# Editing a nanobody against a Rhodobacterales toxin

The target was a toxin from Rhodobacterales, or possibly one domain of it. The site was a helical surface that mixes nonpolar and aromatic side chains with charged ones, and the binder was a 112-residue nanobody (VHH).

Target sequence: MKDLRLSDRAQSDMAEIWTYSFETFGAVQAERYIRDIHSVFIALCTGSARWHPADDLRQGYRRARVGSHFVFFVETGDAVEVVRVLHQRMDAGRWV

Starting nanobody: EVQLVESGGGLVQAGGSLRLSCVASGITSSIYNIAWYRQPPGNERDWVATIIGGNIKYADSVKGRFTVSRDNAKNTLYLQMNSLEPEDTATYYCWDLFSKIWGQGTLVTVSS

The predicted pose of the binder on its target:
């Protein structure tokens, strides 16, 4: 299993997603959604998650879908580094 | 495996302060994602505060009175509770968002 690392921006993305979800749907749904996103992080580290190349954004970048978001990440020797977690309607080129 | 142990609860007079601790073990992630909840007697658990990725959010009912802090060297999350009111009487729990593990809880009783 590879190590999981989140960039500072990805950590802030998770906090913003949680806050929005809490304010809109309440604690239970927000916690479930955050946990769903984190489960995708773990699945990426074990090699069990589906992902697609995102080289159009930056060479070596990859993306995986969870709910209404994309997880943008890079995979190095021993780690998966989550770069951003962005809503699917955001322009990834502008925000990555 | 993830384990969470709360401590620091007790009896305190209104206007007083307490600091709760949540000691975490078995966490190997680069981040802690811990929430504080409380359950007043005879009621459902209410959200109090959450730390995700260094960002801290509070329920409106405790904002300005409660402060979360972390000691990463000790894998400990603190809840500093100031200006306590009888309505703050509850069993306080920490919750690991990712593993869905609750602590055993620590009772805080605020007397008038």
């Amino acid at each position: 299993m590879k190590d999981l690392r989140l960039s500072d921006r990805a950590q802030s993305d998770m906090a913003e997603i949680w806050t929005y979800s809490f304010e809109t749907f309440g604690a239970v749904q927000a916690e479930r959604y955050i946990r769903d996103i984190h489960s995708v992080f773990i699945a990426l580290c074990t090699g069990s998650a589906r992902w697609h190349p995102a080289d159009d954004l930056r060479q070596g970048y990859r993306r995986a879908r969870v709910g209404s978001h994309f997880v943008f990440f890079v995979e190095t020797g021993d780690a998966v580094e989550v770069v951003r977690v962005l809503h699917q309607r955001m322009d990834a080129g502008r925000w990555v | 495996e993830v384990q969470l142990v709360e401590s620091g609860g007790g009896l305190v007079q209104a206007g007083g302060s307490l600091r709760l601790s949540c000691v975490a073990s078995g966490i190997t992630s680069s981040i802690y994602n811990i929430a504080w909840y409380r359950q007043p007697p005879g009621n459902e658990r209410d959200w109090v505060a959450t730390i995700i990725g260094g960002n801290i959010k509070y329920a409106d009912s405790v904002k300005g009175r409660f402060t979360v802090s972390r000691d990463n060297a000790k894998n400990t999350l603190y809840l500093q509770m100031n200006s306590l009111e009888p309505e703050d009487t509850a069993t306080y729990y920490c919750w690991d968002l990712f593993s869905k593990i609750w602590g055993q809880g620590t009772l805080v009783t605020v007397s008038s």

The site included the toxin's Q11, M14, A15, W18, T19, F22, E23, E31, I34, R35 and H38. Numbering runs sequentially along each chain, with no antibody scheme applied. All structures and effects on binding were computed, and none was measured. Each candidate made one edit to the working design, meaning the best nanobody up to that point.

## CDR3 and CDR2 around the toxin's W18, E31 and R35

The first candidate was L97→I, at a CDR3 leucine that rested against the toxin's E31. Due to this edit, the predicted interaction was reinforced, and it became the working design. I97 kept that contact and added a backbone hydrogen bond to the toxin's R35, while the binder's W95 gained a hydrogen bond to E31 and its W47 reached the toxin's A27. Isoleucine branches closer to the backbone than leucine, which may have seated the loop better.

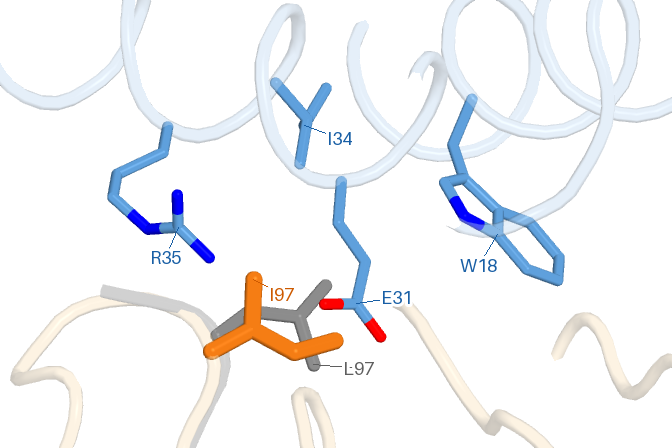
L97→I beside the toxin's W18, E31, I34 and R35, with the old side chain gray, the new one orange and target residues blue. Only one of the repeated predictions is pictured each time, with dashes for its possible hydrogen bonds; only those that persist from model to model count as bonds in the text.

T50→K changed a CDR2 threonine that lay against the toxin's W18. Adding it was predicted to make binding far weaker, and no reliable docking emerged. A long, charged lysine probably could not fit where the small threonine had met the ring.

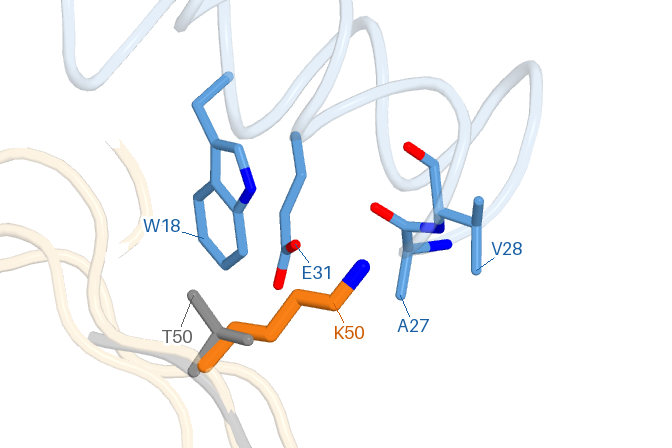
T50→K laid onto the earlier design's pose, near the toxin's W18 and E31.

In CDR3, K100 touched the toxin's R35, bringing like charges together. The K100→Y variant was a weaker predicted binder than the working design. Tyrosine hydrogen-bonded to R35 and touched the toxin's H38, but the pose shifted, breaking the hydrogen bonds from the binder's N55 to target T19 and from its W95 to target E31. Accommodating the ring seemed to cost more than its new contacts returned.

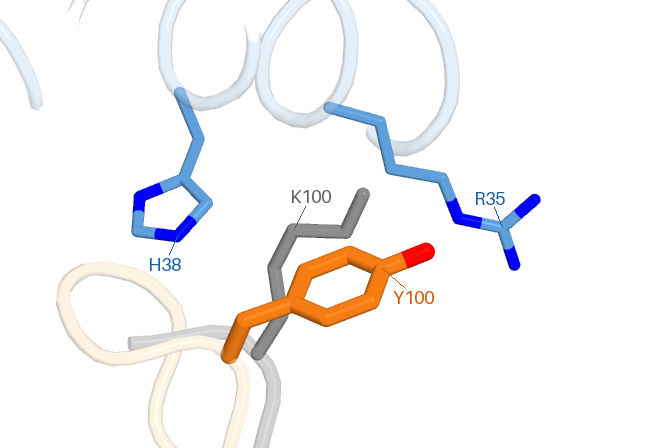
K100→Y with the toxin's R35 and H38, the old binder laid onto the new pose.

## CDR1 and the CDR2 flank

A35→W replaced a CDR1 alanine that only grazed the toxin's E31. With this edit, the modelled interaction was undermined. Tryptophan reached the toxin's W18 and E31, but the nanobody moved, losing the N55 hydrogen bond to target T19 and the I97 backbone bond to target R35. The gap was probably too small for so large a ring.

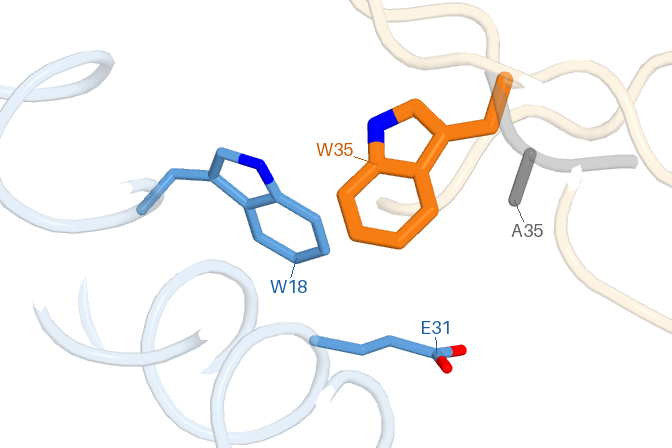
A35→W beside the toxin's W18 and E31.

N33→A trimmed a CDR1 asparagine that had no consistent contact with the toxin. Adding it was expected to make binding tighter, so it was carried forward with I97. Alanine made no consistent contact either, although the binder's framework Y37 now leaned on the toxin's E31. The contacts explained little here, and an indirect effect on loop shape was one possibility.

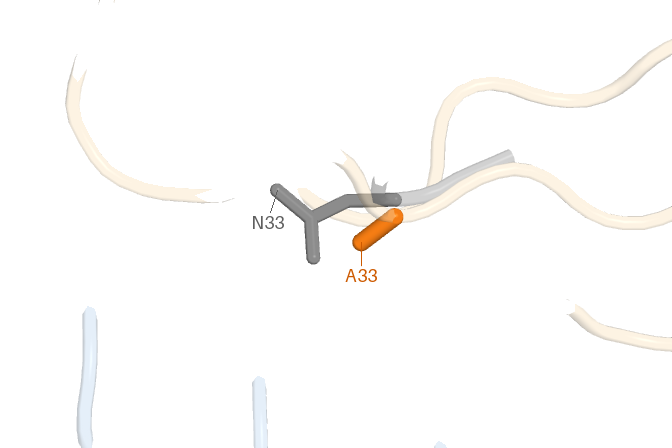
N33→A, with no target residue close enough to be drawn.

K57, in CDR2, lay along the toxin's W18 and F22 and formed a salt bridge with its E23. The K57→V variant was about level with the working design in predicted binding and was not kept. Of those partners, valine retained only F22, while the binder's S30 gained a hydrogen bond to the backbone of target L6. The salt bridge appeared dispensable, as solvent-exposed ones often are.

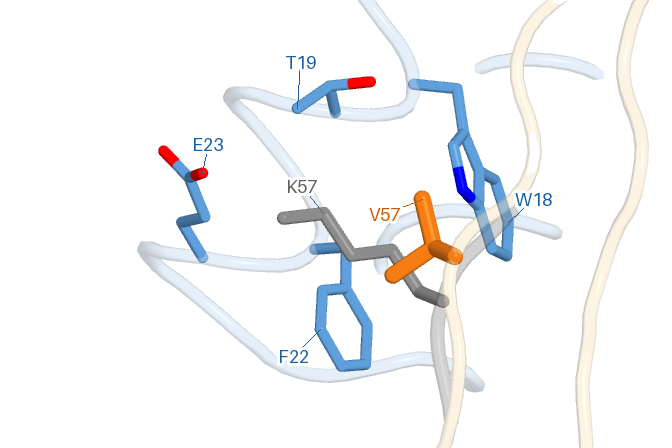
K57→V with the toxin's W18, T19, F22 and E23.

K57→H replaced the same lysine, again starting from its W18, F22 and E23 contacts. The predicted interaction was essentially undisturbed, and lysine stayed. Histidine touched the toxin's W18, T19 and F22 and hydrogen-bonded to T19. The position seemed able to trade one set of contacts for another at little cost.

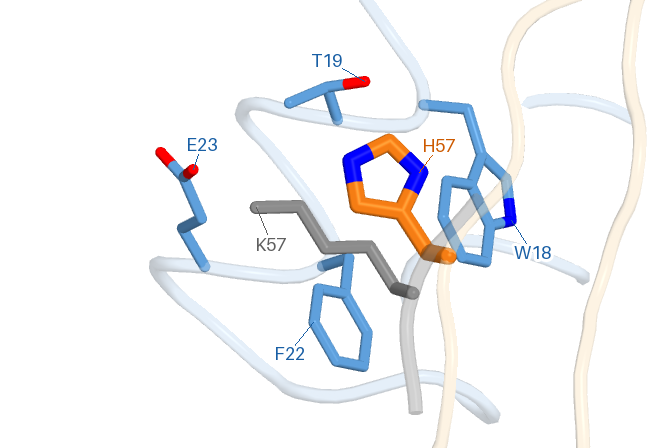
K57→H with the toxin's W18, T19, F22 and E23.

## The center of the interface

I52→P altered a CDR2 isoleucine seated on the toxin's A15 and W18. Adding it was predicted to weaken binding greatly, and the complex had no dependable pose. Proline restricts the backbone and lacks an amide hydrogen, so it probably distorted the stretch of CDR2 that faced this patch.

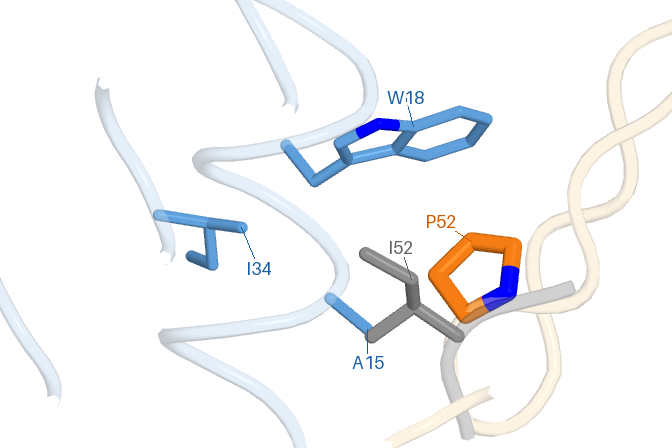
I52→P laid onto the earlier design's pose, near the toxin's A15, W18 and I34.

Back in CDR3, I97 touched the toxin's E31 and bonded to its R35 through the backbone. The I97→F variant was a far weaker predicted binder than the working design. Phenylalanine still met E31, but the bond to R35 disappeared, as did the packing of the binder's Y37 on E31. The ring was likely too bulky to let the loop sit as before.

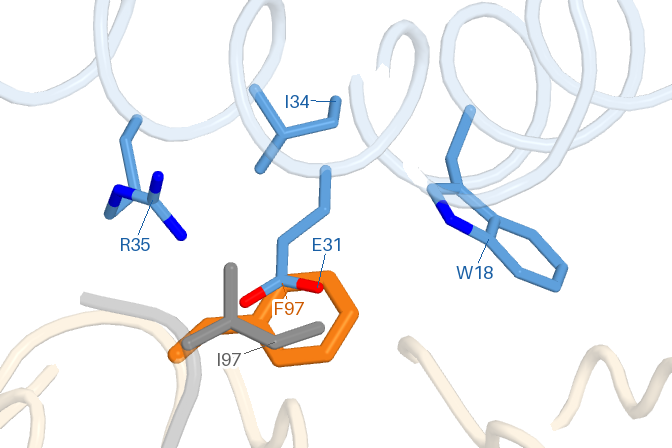
I97→F among the toxin's W18, E31, I34 and R35.

W95→S removed a CDR3 tryptophan that donated a hydrogen bond to the toxin's E31. Due to this edit, the computed interaction was undermined. Serine had no lasting target contact, and the binder's N55 also lost its hydrogen bonds to the toxin's T19 and A15 backbone. Serine can donate a hydrogen bond too, but it presumably lacked the reach.

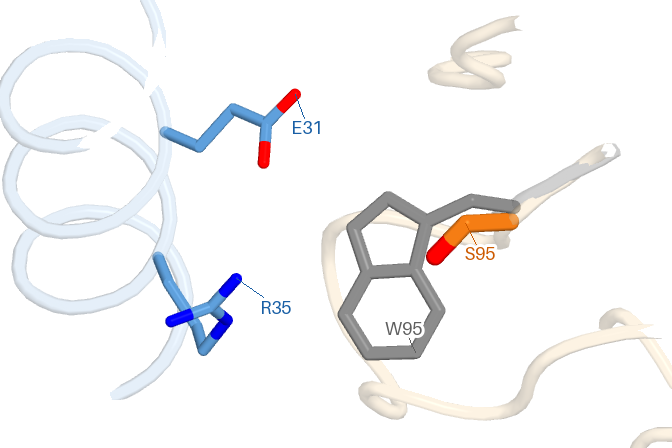
W95→S near the toxin's E31 and R35.

I97→R returned to the isoleucine that contacted the toxin's E31 and R35. Adding it was expected to make binding much weaker, and no convincing pose was found. Arginine might in principle pair with E31, but it would also bring positive charge near R35. Together with phenylalanine, it suggested room for only a compact side chain.

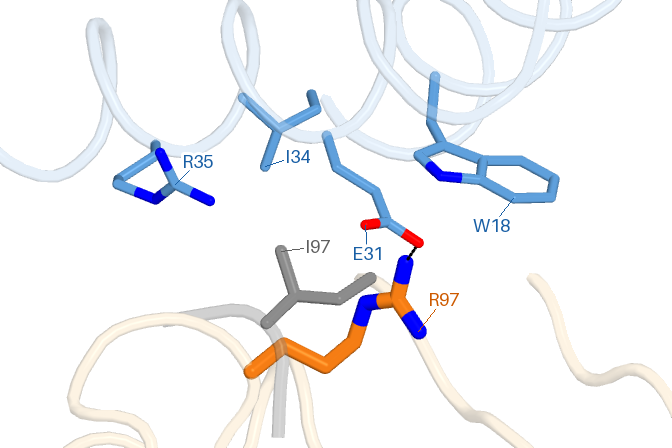
I97→R with the toxin's W18, E31, I34 and R35.

I52→V shortened the isoleucine on the toxin's A15 and W18 by one carbon. This variant was a stronger predicted binder and became the working design, keeping A33 and I97. Valine held both contacts and added the toxin's I34, which the binder's I97 now touched as well. The smaller side chain may have let the surfaces settle closer without the backbone constraints of proline.

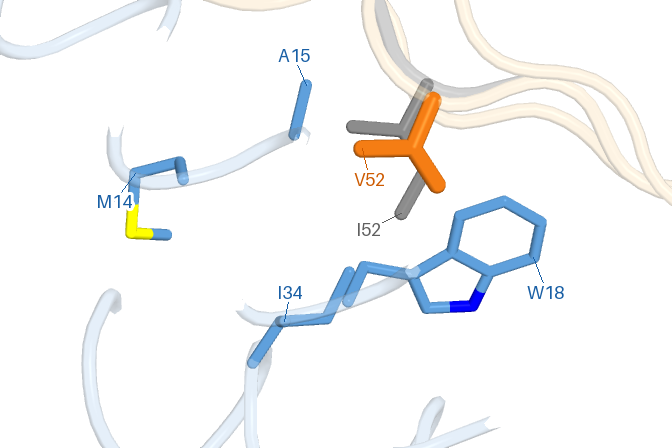
I52→V against the toxin's M14, A15, W18 and I34.

## Around the rim

K100→D reversed the charge of the CDR3 lysine lying against the toxin's R35. The modelled interaction was largely undisturbed, so the edit was left out. Aspartate did form a salt bridge with R35. Meanwhile CDR1 swapped contacts, with the binder's Y32 engaging target Q11 and its I31 letting go of target Q11 and M14. As with tyrosine, a more attractive local pairing did not bring an overall gain.

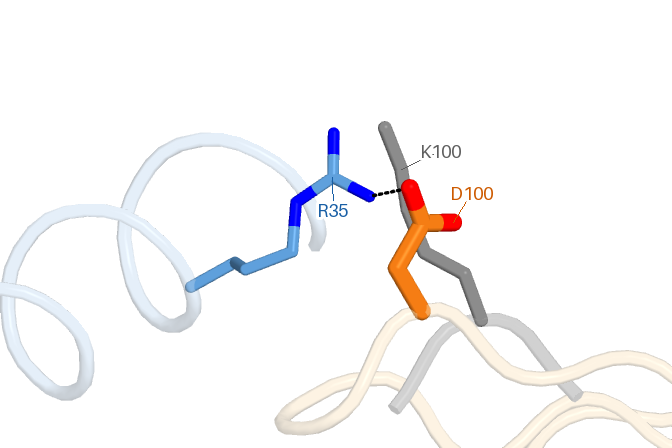
K100→D beside the toxin's R35.

K57→P replaced the CDR2 lysine spanning the toxin's W18, F22 and E23. Adding it was predicted to make binding far weaker. Proline still touched W18 and F22, but the binder's V52 lost target I34 and its N55 lost target W18. Since valine and histidine had done without the salt bridge, a distorted backbone was the likelier cause.

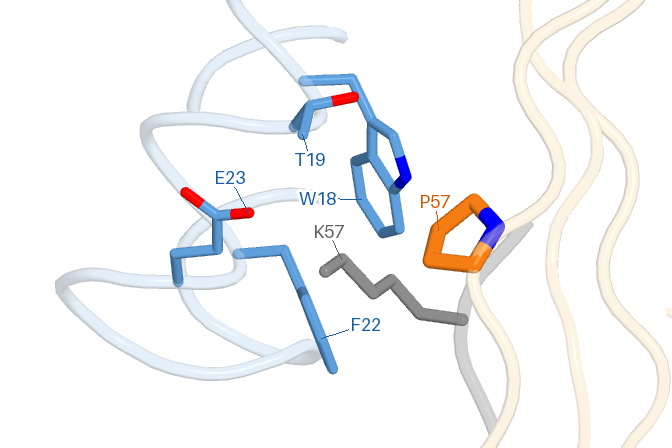
K57→P with the toxin's W18, T19, F22 and E23.

S29→F enlarged a CDR1 serine that just brushed the toxin's H38. The variant was little different from the working design in predicted binding and was set aside. Phenylalanine settled against H38, but the binder's S30 and I31 lost target L6 and M14, respectively. The gain and losses may have cancelled.

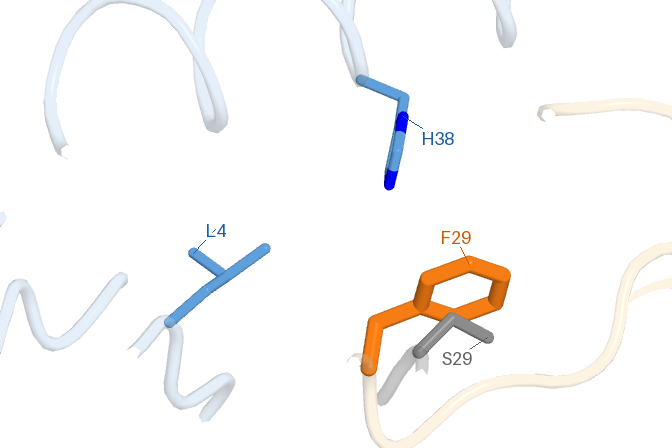
S29→F near the toxin's L4 and H38.

I56→S changed a CDR2 isoleucine that had only marginal contact with the toxin's W18. The predicted interaction was more or less undisturbed, and isoleucine was retained. Serine stayed just as distant, suggesting that this side chain contributed little to the interface.

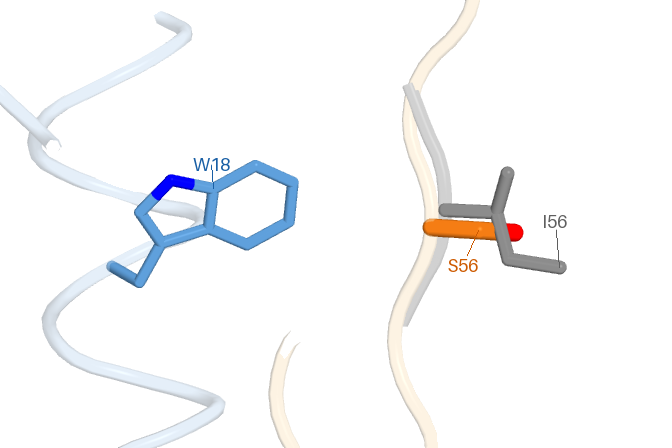
I56→S near the toxin's W18.

## CDR1 and CDR3 around the toxin's M14

I31→L swapped a CDR1 isoleucine that rested on the toxin's Q11 and M14. Adding it was expected to tighten binding, and it joined the working design. Leucine itself made no persistent contact. Instead, the binder's neighboring Y32 lay against the toxin's M14 and hydrogen-bonded to the backbone of its Q11 and A15. The benefit probably came from a loop rearrangement that presented the tyrosine well.

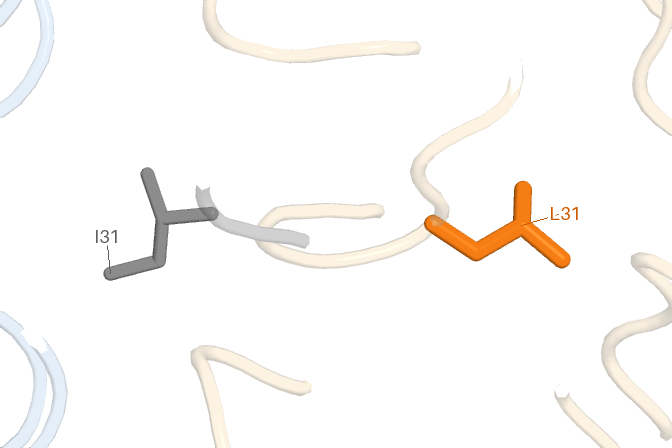
I31→L, with the old binder laid onto the new pose and no target residue close enough to be drawn.

F98, in CDR3, spread across the toxin's M14, I34, R35 and H38. The F98→Q variant was a much weaker predicted binder than the working design. Glutamine touched only H38, to which it hydrogen-bonded. That polar contact apparently could not replace a ring covering the nonpolar M14 and I34.

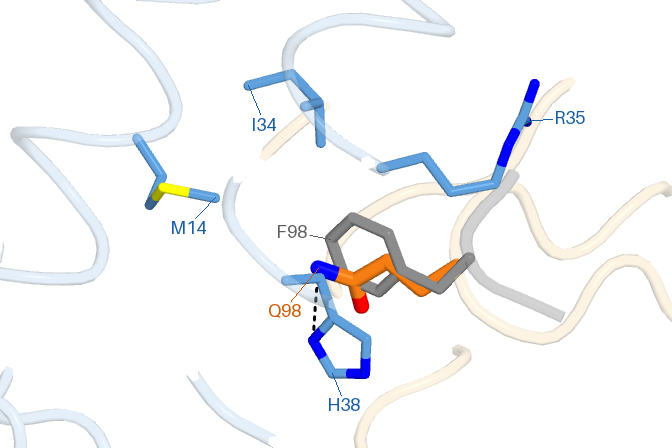
F98→Q with the toxin's M14, I34, R35 and H38.

F98→V put a small nonpolar residue in place of the same broadly engaged ring. Due to this edit, the predicted interaction was undermined, though less severely than with glutamine. Valine reached only the toxin's H38, and the binder's V52 and I97 both lost target I34. The position seemed to need size as well as nonpolar character.

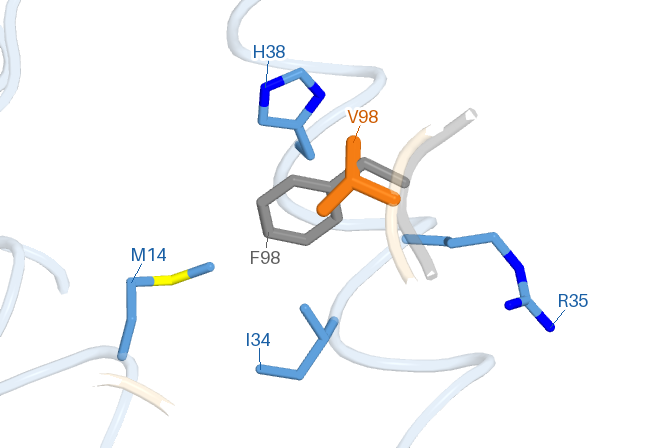
F98→V with the toxin's M14, I34, R35 and H38.

## The assembled interface

The best design overall carried I31→L, N33→A, I52→V and L97→I. Its predicted binding was far better than that of the starting nanobody, and its interface was modelled with confidence.

Final nanobody: EVQLVESGGGLVQAGGSLRLSCVASGITSSLYAIAWYRQPPGNERDWVATIVGGNIKYADSVKGRFTVSRDNAKNTLYLQMNSLEPEDTATYYCWDIFSKIWGQGTLVTVSS

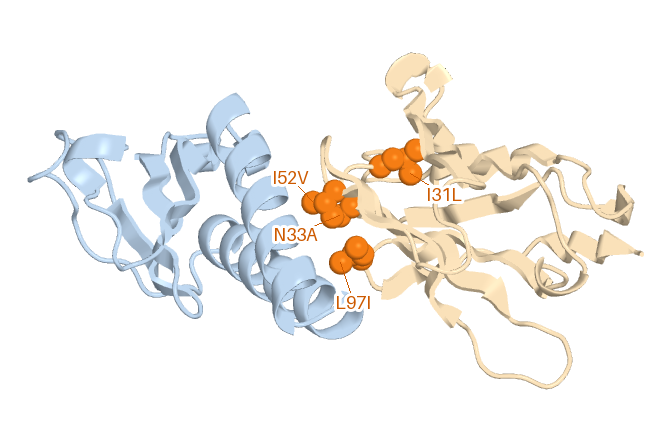
The whole final complex, with the target pale blue, the binder pale orange and side chains that differ from the start as orange spheres.

The predictions favored close nonpolar coverage of the toxin's M14, A15, W18 and I34. On the binder, that meant a large aromatic residue at 98 and compact, branched side chains at 52 and 97, where valine and isoleucine did best. The small T50 also rested on target W18, and framework W47 covered target F22.

Hydrogen bonds surrounded that core. The binder's W95 and Y37 bonded to target E31, its I97 backbone to R35, its N55 to T19 and the A15 backbone, and its Y32 to the Q11 and A15 backbone. Of those side chains, the tryptophan was tested directly for its reach, and the predictions favored keeping it. They also favored leucine at 31 and alanine at 33, although neither held a steady contact.

Binder positions 29, 56, 57 and 100 allowed some variation, and salt bridges to target E23 or R35 brought no clear predicted advantage. The predictions argued against proline at 52 or 57, long positive side chains at 50 or 97, added aromatic bulk at 35, 97 or 100, and shrinking the aromatics at 95 or 98.